Mutating an antibody Fv against a recombinase-like domain-containing protein

The target is a recombinase-like domain-containing protein from Alphaproteobacteria.

Target sequence, whose residues carry no prefix: MKKPFIPYNETHQTRCREPDPYENLIGDALEAAFARGATTLGGILPVLVERDIPAPDGGAWSEASLAAELARLAA

Starting Fv, with the heavy (H:) and light (L:) chains each numbered sequentially: VH: EVQLVESGGGLVQPGGSLRLSCAASGFTNGFGIMHWVRQAPGKGLEWVASIFLVFGLTSYADSVKGRFTISADTSKNTAYLQMNSLRAEDTAVYYCARDIFRISPSPSDASYIAYWGQGTLVTVSS VL: DIQMTQSPSSLSASVGDRVTITCRASQSVADELAWYQQKPGKAPKLLIYSVTKLASGVPSRFSGSRSGTDFTLTISSLQPEDFATYYCQQSYIYITFGQGTKVEIK

None of these binders has been made or tested, so every structure and binding effect is a prediction.

The first design changes H:Phe55 to Met and L:Ser91 to Met. Basically, the pair pushes predicted binding downward. H:Phe55 lies against target Phe5, Pro7, Leu30, Leu73 and Ala74, whereas methionine keeps only Leu30. L:Met91 gives up the serine's hydrogen bond to Thr40, and the binder shifts. Either loss could be responsible.

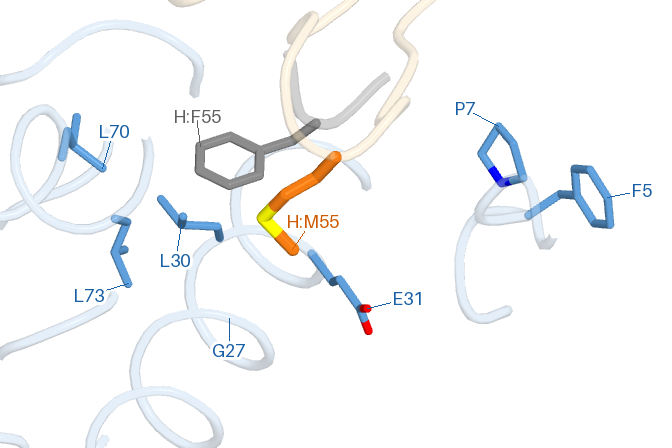
H:Phe55 to Met, with the old side chain gray, the new one orange and target residues, including Phe5, Pro7, Leu30 and Leu73, blue. Only one of the repeated predictions is pictured each time, with dashes for its possible hydrogen bonds; some don't hold up in repeat predictions, and the text doesn't count them.

When you put H:Ala110 to Gly into the binder, predicted affinity holds. The alanine only grazes Glu63, so its methyl group probably contributes little. Designs that tie or lose are set aside, and the starting design remains the best so far.

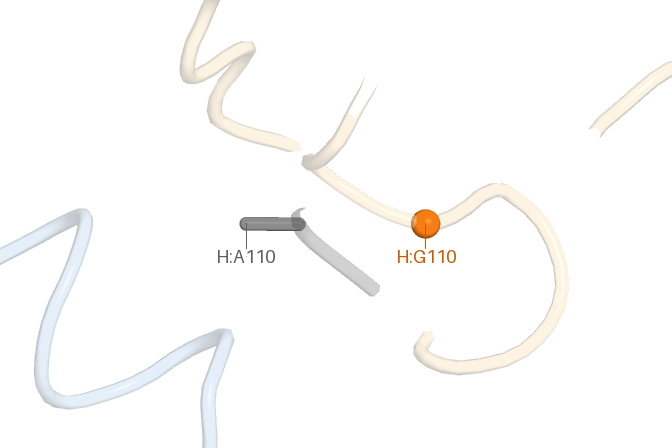
H:Ala110 to Gly, with the old binder overlaid on the new pose.

With H:Val54 to Trp and L:Tyr94 to Val, the binder is predicted to perform like the best design so far. Tryptophan trades backbone hydrogen bonds with Tyr8 and Asn9 for contact with Asn9 and a bond to the Ala74 backbone. L:Val94 keeps the main-chain bonds to Arg36 and Gly37, which need no aromatic ring.

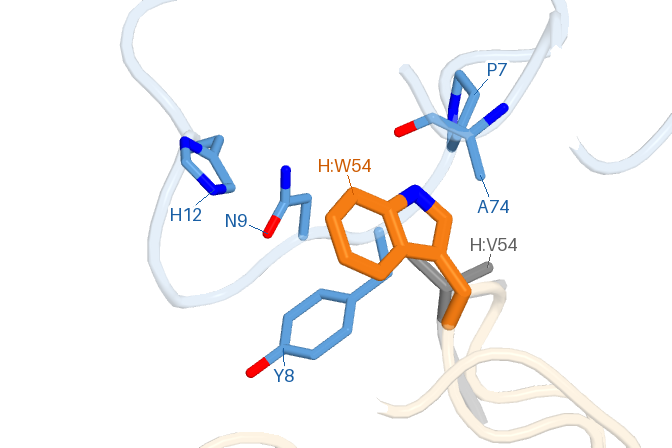
H:Val54 to Trp, near target Tyr8, Asn9 and Ala74.

Next comes H:Phe101 to Leu, with no predicted change from the best design so far. Leucine still meets Leu41 and exchanges Ala67 for Leu70, suggesting that this nonpolar patch accepts either an aliphatic or an aromatic side chain.

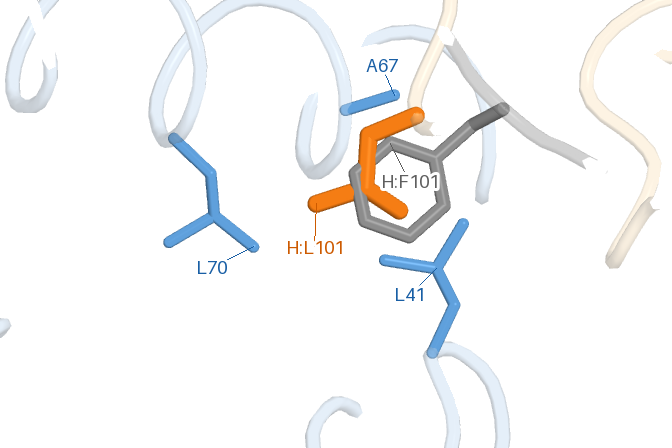
H:Phe101 to Leu, with target Leu41, Ala67 and Leu70.

For H:Leu57 to Thr with H:Thr58 to Tyr, computed affinity declines. H:Thr57 retains Glu31 and Phe34 but loses Leu30, while H:Tyr58 only brushes Phe34, as its predecessor does. A polar, branched side chain may fit poorly beside Leu30, though the mutations are not separated.

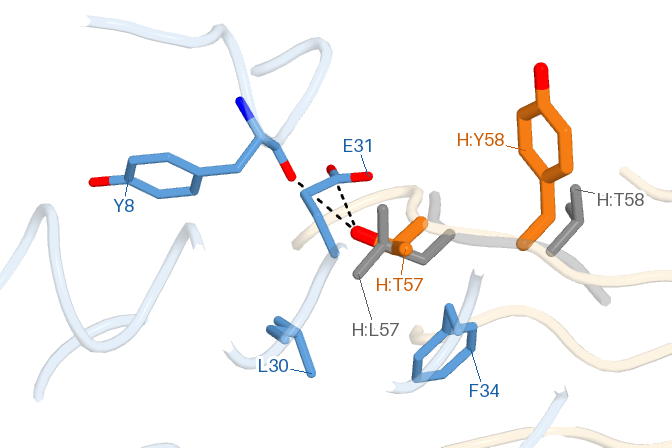
H:Leu57 to Thr and H:Thr58 to Tyr, with target Tyr8, Leu30, Glu31 and Phe34.

The H:Ile33 to Gln variant is expected to bind less tightly than the best design so far. Isoleucine rests against Phe34, Thr39 and Thr40. Glutamine instead bonds to the Thr39 backbone, and H:Ser50 loses its hold on that residue. The new bond apparently does not repay the lost contacts.

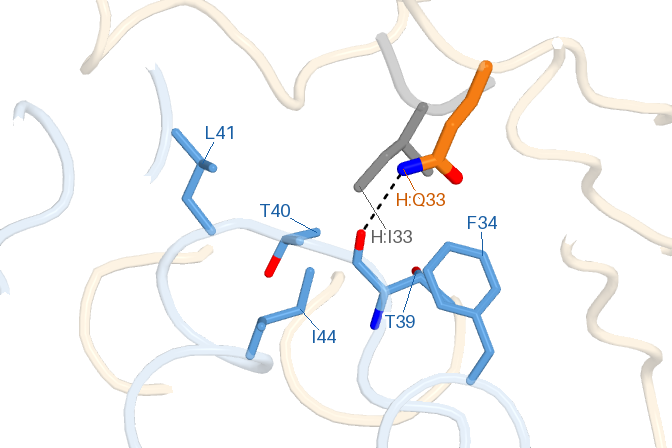
H:Ile33 to Gln, near target Phe34, Thr39 and Thr40.

Together, H:Leu53 to Gly, H:Leu57 to His, L:Ser91 to Gln and L:Ile93 to Phe push predicted binding downward. Histidine keeps the leucine's partners and adds a bond to the Gly27 backbone, but the binder moves, and the hydrogen bonds from L:Ser91 to Thr40 and H:Ser50 to Thr39 disappear. No single mutation can be blamed.

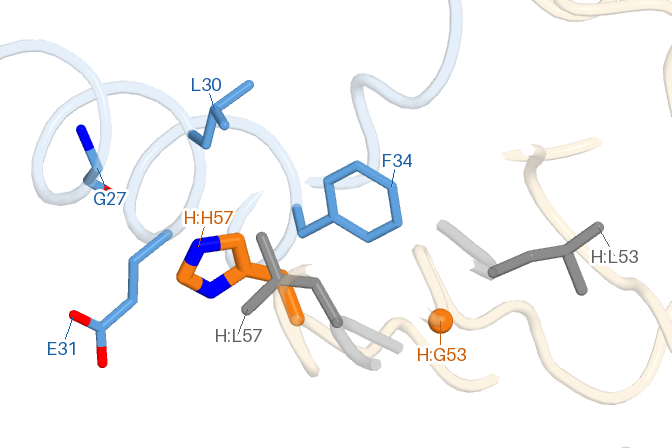
H:Leu57 to His and H:Leu53 to Gly, with target Gly27, Leu30, Glu31 and Phe34.

When you introduce H:Ser50 to Thr and H:Asp99 to Glu, predicted affinity falls. Both new residues touch the target, but the serine's hydrogen bond to Thr39 and the aspartate's to the Leu41 backbone are gone. Hydrogen bonds depend on geometry, so even one added carbon may spoil them.

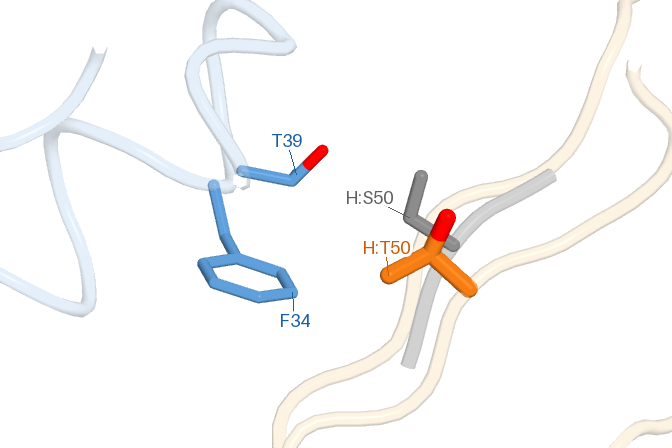
H:Ser50 to Thr, with target Phe34 and Thr39.

With H:Gly30 to Lys, the binder is predicted to outperform the best design so far, and the mutation is carried forward. Neither residue makes lasting contact with the target. H:Tyr112 newly meets Glu63, but the contacts do not clearly explain the gain.

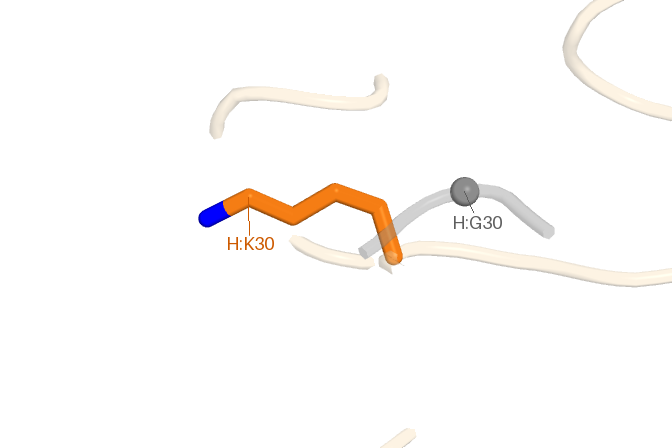
H:Gly30 to Lys, with no target residue near enough to draw.

Next come H:Leu57 to Ala and L:Ile93 to Ser, a predicted improvement, and both are kept. Despite its size, alanine still touches Leu30, Glu31 and Phe34, while L:Ser93 stays peripheral. The binder resettles, bringing H:Phe31 and H:Phe55 onto Leu70. This nonpolar packing may outweigh the loss of the H:Ser50 bond to Thr39, which evidently is not essential.

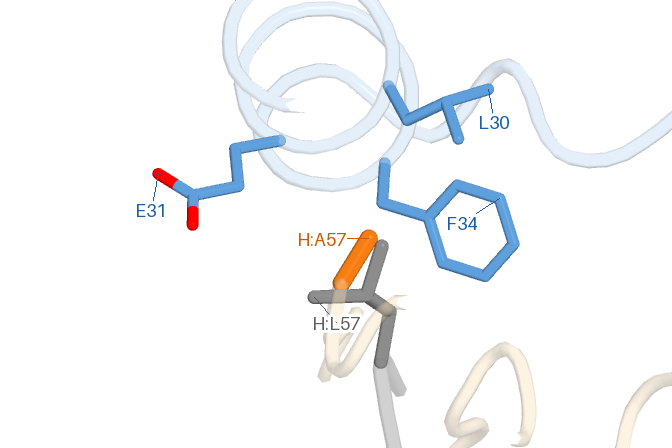
H:Leu57 to Ala, with target Leu30, Glu31 and Phe34.

For H:Asp99 to Gln, H:Phe101 to Leu, H:Ile103 to Pro and H:Ser111 to Glu, computed affinity improves, and all four are carried forward. H:Asp99 has no stable partner by now, whereas glutamine, whose amide can donate hydrogen bonds, engages the Thr39 backbone. H:Leu101 stays on Leu41, and H:Pro103 meets Ala67 and Ala68 instead of Ala71. H:Glu111 keeps the bond to the Leu41 backbone and leans on Leu41 rather than Thr40. The loop seems to fit better, but the credit belongs to the group.

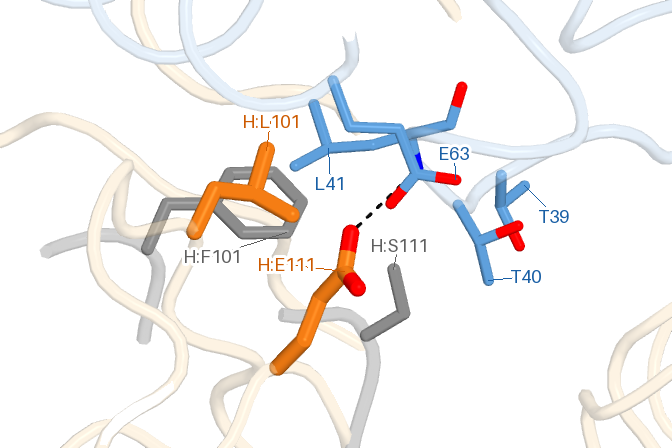
H:Ser111 to Glu and H:Phe101 to Leu, with target Thr39, Thr40, Leu41 and Glu63.

The variant with H:Ser104 to Gly and H:Pro105 to Asp is expected to bind about as tightly as the best design so far, and is not kept. Neither position engages the target steadily before or after, which probably explains the tolerance.

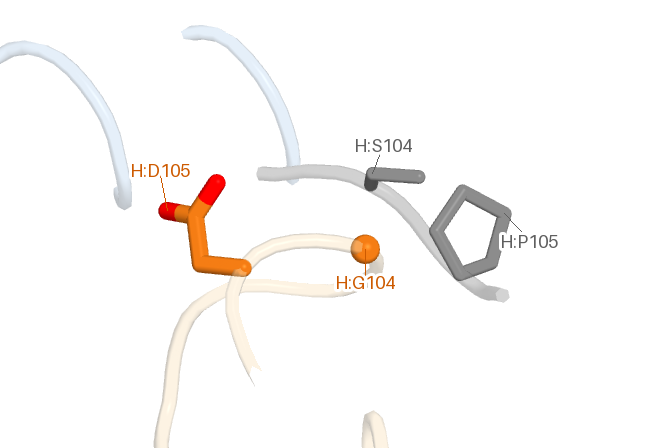
H:Ser104 to Gly and H:Pro105 to Asp, with no target residue near enough to draw.

Basically, L:Ser93 to Pro pushes predicted binding sharply downward. Serine only skims Arg36 and Gly37, and proline gains a main-chain bond with Ala38. However, the binder shifts, H:Ala57 leaves Leu30 and Glu31, and H:Gln99 loses its bond to Thr39. Proline's restricted backbone may reshape this loop at the expense of distant contacts.

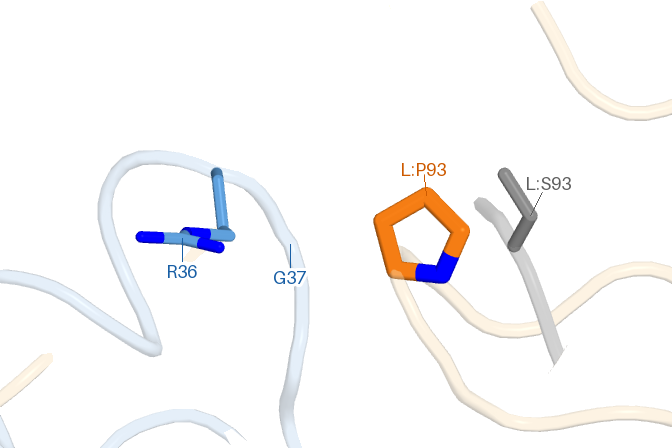
L:Ser93 to Pro, with target Arg36 and Gly37.

When you put H:Val54 to Leu into the binder, predicted affinity falls steeply. Leucine keeps Ala74 and adds Leu73, but neighbouring H:Phe55 loses Leu70 and Ala74, and the H:Gln99 bond to Thr39 breaks. Tryptophan is tolerated here in an earlier design, so the likely problem is disturbed packing in the current pose rather than size alone.

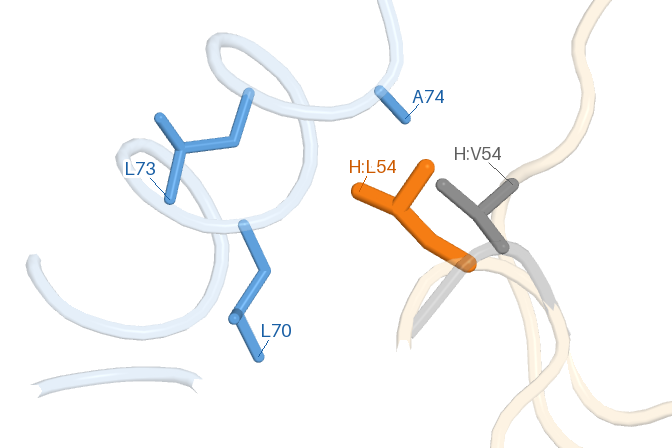
H:Val54 to Leu, with target Leu70, Leu73 and Ala74.

With H:Phe31 to Val, H:Ser50 to Met, H:Ser59 to Val and L:Ser93 to Thr, the binder is predicted to fall far short of the best design so far. H:Val31 no longer reaches Ala74, and H:Val59 lacks the hydroxyl that bonds to the Phe34 backbone. H:Met50 adds packing against Phe34 and Thr39, but the binder moves and H:Phe55 leaves Leu70 and Ala74. Several of these changes may contribute.

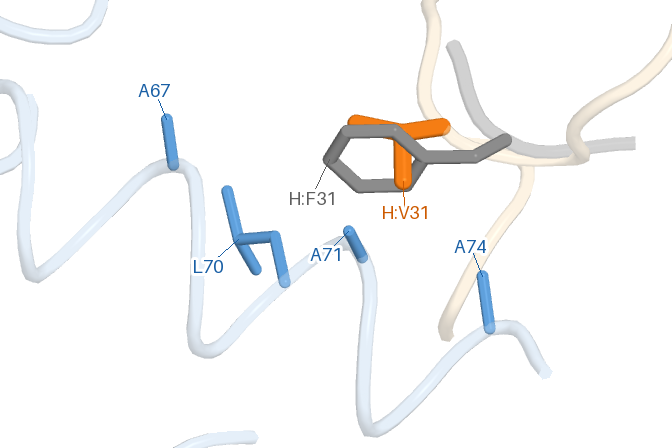
H:Phe31 to Val, with target Ala67, Leu70, Ala71 and Ala74.

Next come H:Phe31 to Leu, H:Ala57 to Pro, H:Ser59 to Asn and L:Ile95 to Met, a predicted regression. The mutated heavy-chain positions keep their partners, while L:Met95 loses a faint touch on Thr39. Elsewhere H:Glu111 lets go of Leu41, a possible cause that cannot be traced to any one mutation.

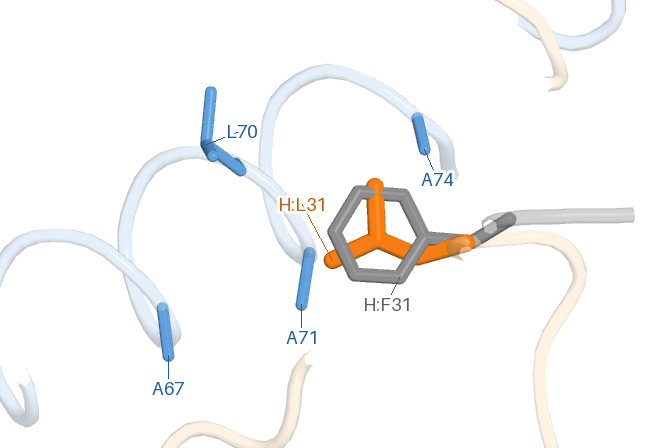
H:Phe31 to Leu, with target Ala67, Leu70, Ala71 and Ala74.

The best design overall carries H:Gly30 to Lys, H:Leu57 to Ala, H:Asp99 to Gln, H:Phe101 to Leu, H:Ile103 to Pro, H:Ser111 to Glu and L:Ile93 to Ser. It is predicted to bind far better than the start, and its interface is modelled with confidence.

Its sequence: VH: EVQLVESGGGLVQPGGSLRLSCAASGFTNKFGIMHWVRQAPGKGLEWVASIFLVFGATSYADSVKGRFTISADTSKNTAYLQMNSLRAEDTAVYYCARQILRPSPSPSDAEYIAYWGQGTLVTVSS VL: DIQMTQSPSSLSASVGDRVTITCRASQSVADELAWYQQKPGKAPKLLIYSVTKLASGVPSRFSGSRSGTDFTLTISSLQPEDFATYYCQQSYSYITFGQGTKVEIK

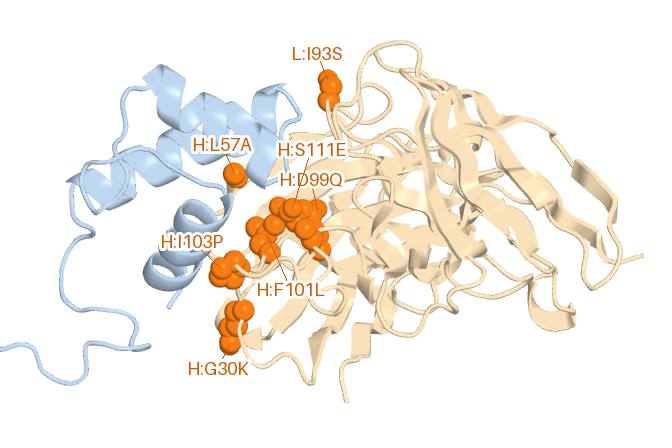
The final complex, with the target pale blue, the binder pale orange and the mutated side chains as orange spheres.

The predictions favor a binder that covers the target's helices with nonpolar side chains: H:Phe31, H:Phe52 and H:Phe55 around Leu70, H:Ile33 on Phe34, H:Val54 on Ala74, H:Pro103 on Ala67 and Ala68, and a small H:Ala57 against Leu30, Glu31 and Phe34. Either leucine or phenylalanine serves at H:101, beside Leu41.

They also favor polar groups that reach the target's backbone, from H:Ser59 to Phe34, H:Gln99 to Thr39 and H:Glu111 to Leu41, with L:Glu32 bonding to Thr40 and L:Tyr94 lying along Arg36 and Gly37. They disfavor glutamine at H:33 and, in the final setting, leucine at H:54 and proline at L:93. Each of these gains a local contact while disrupting others, so a mutation is best judged across the whole interface.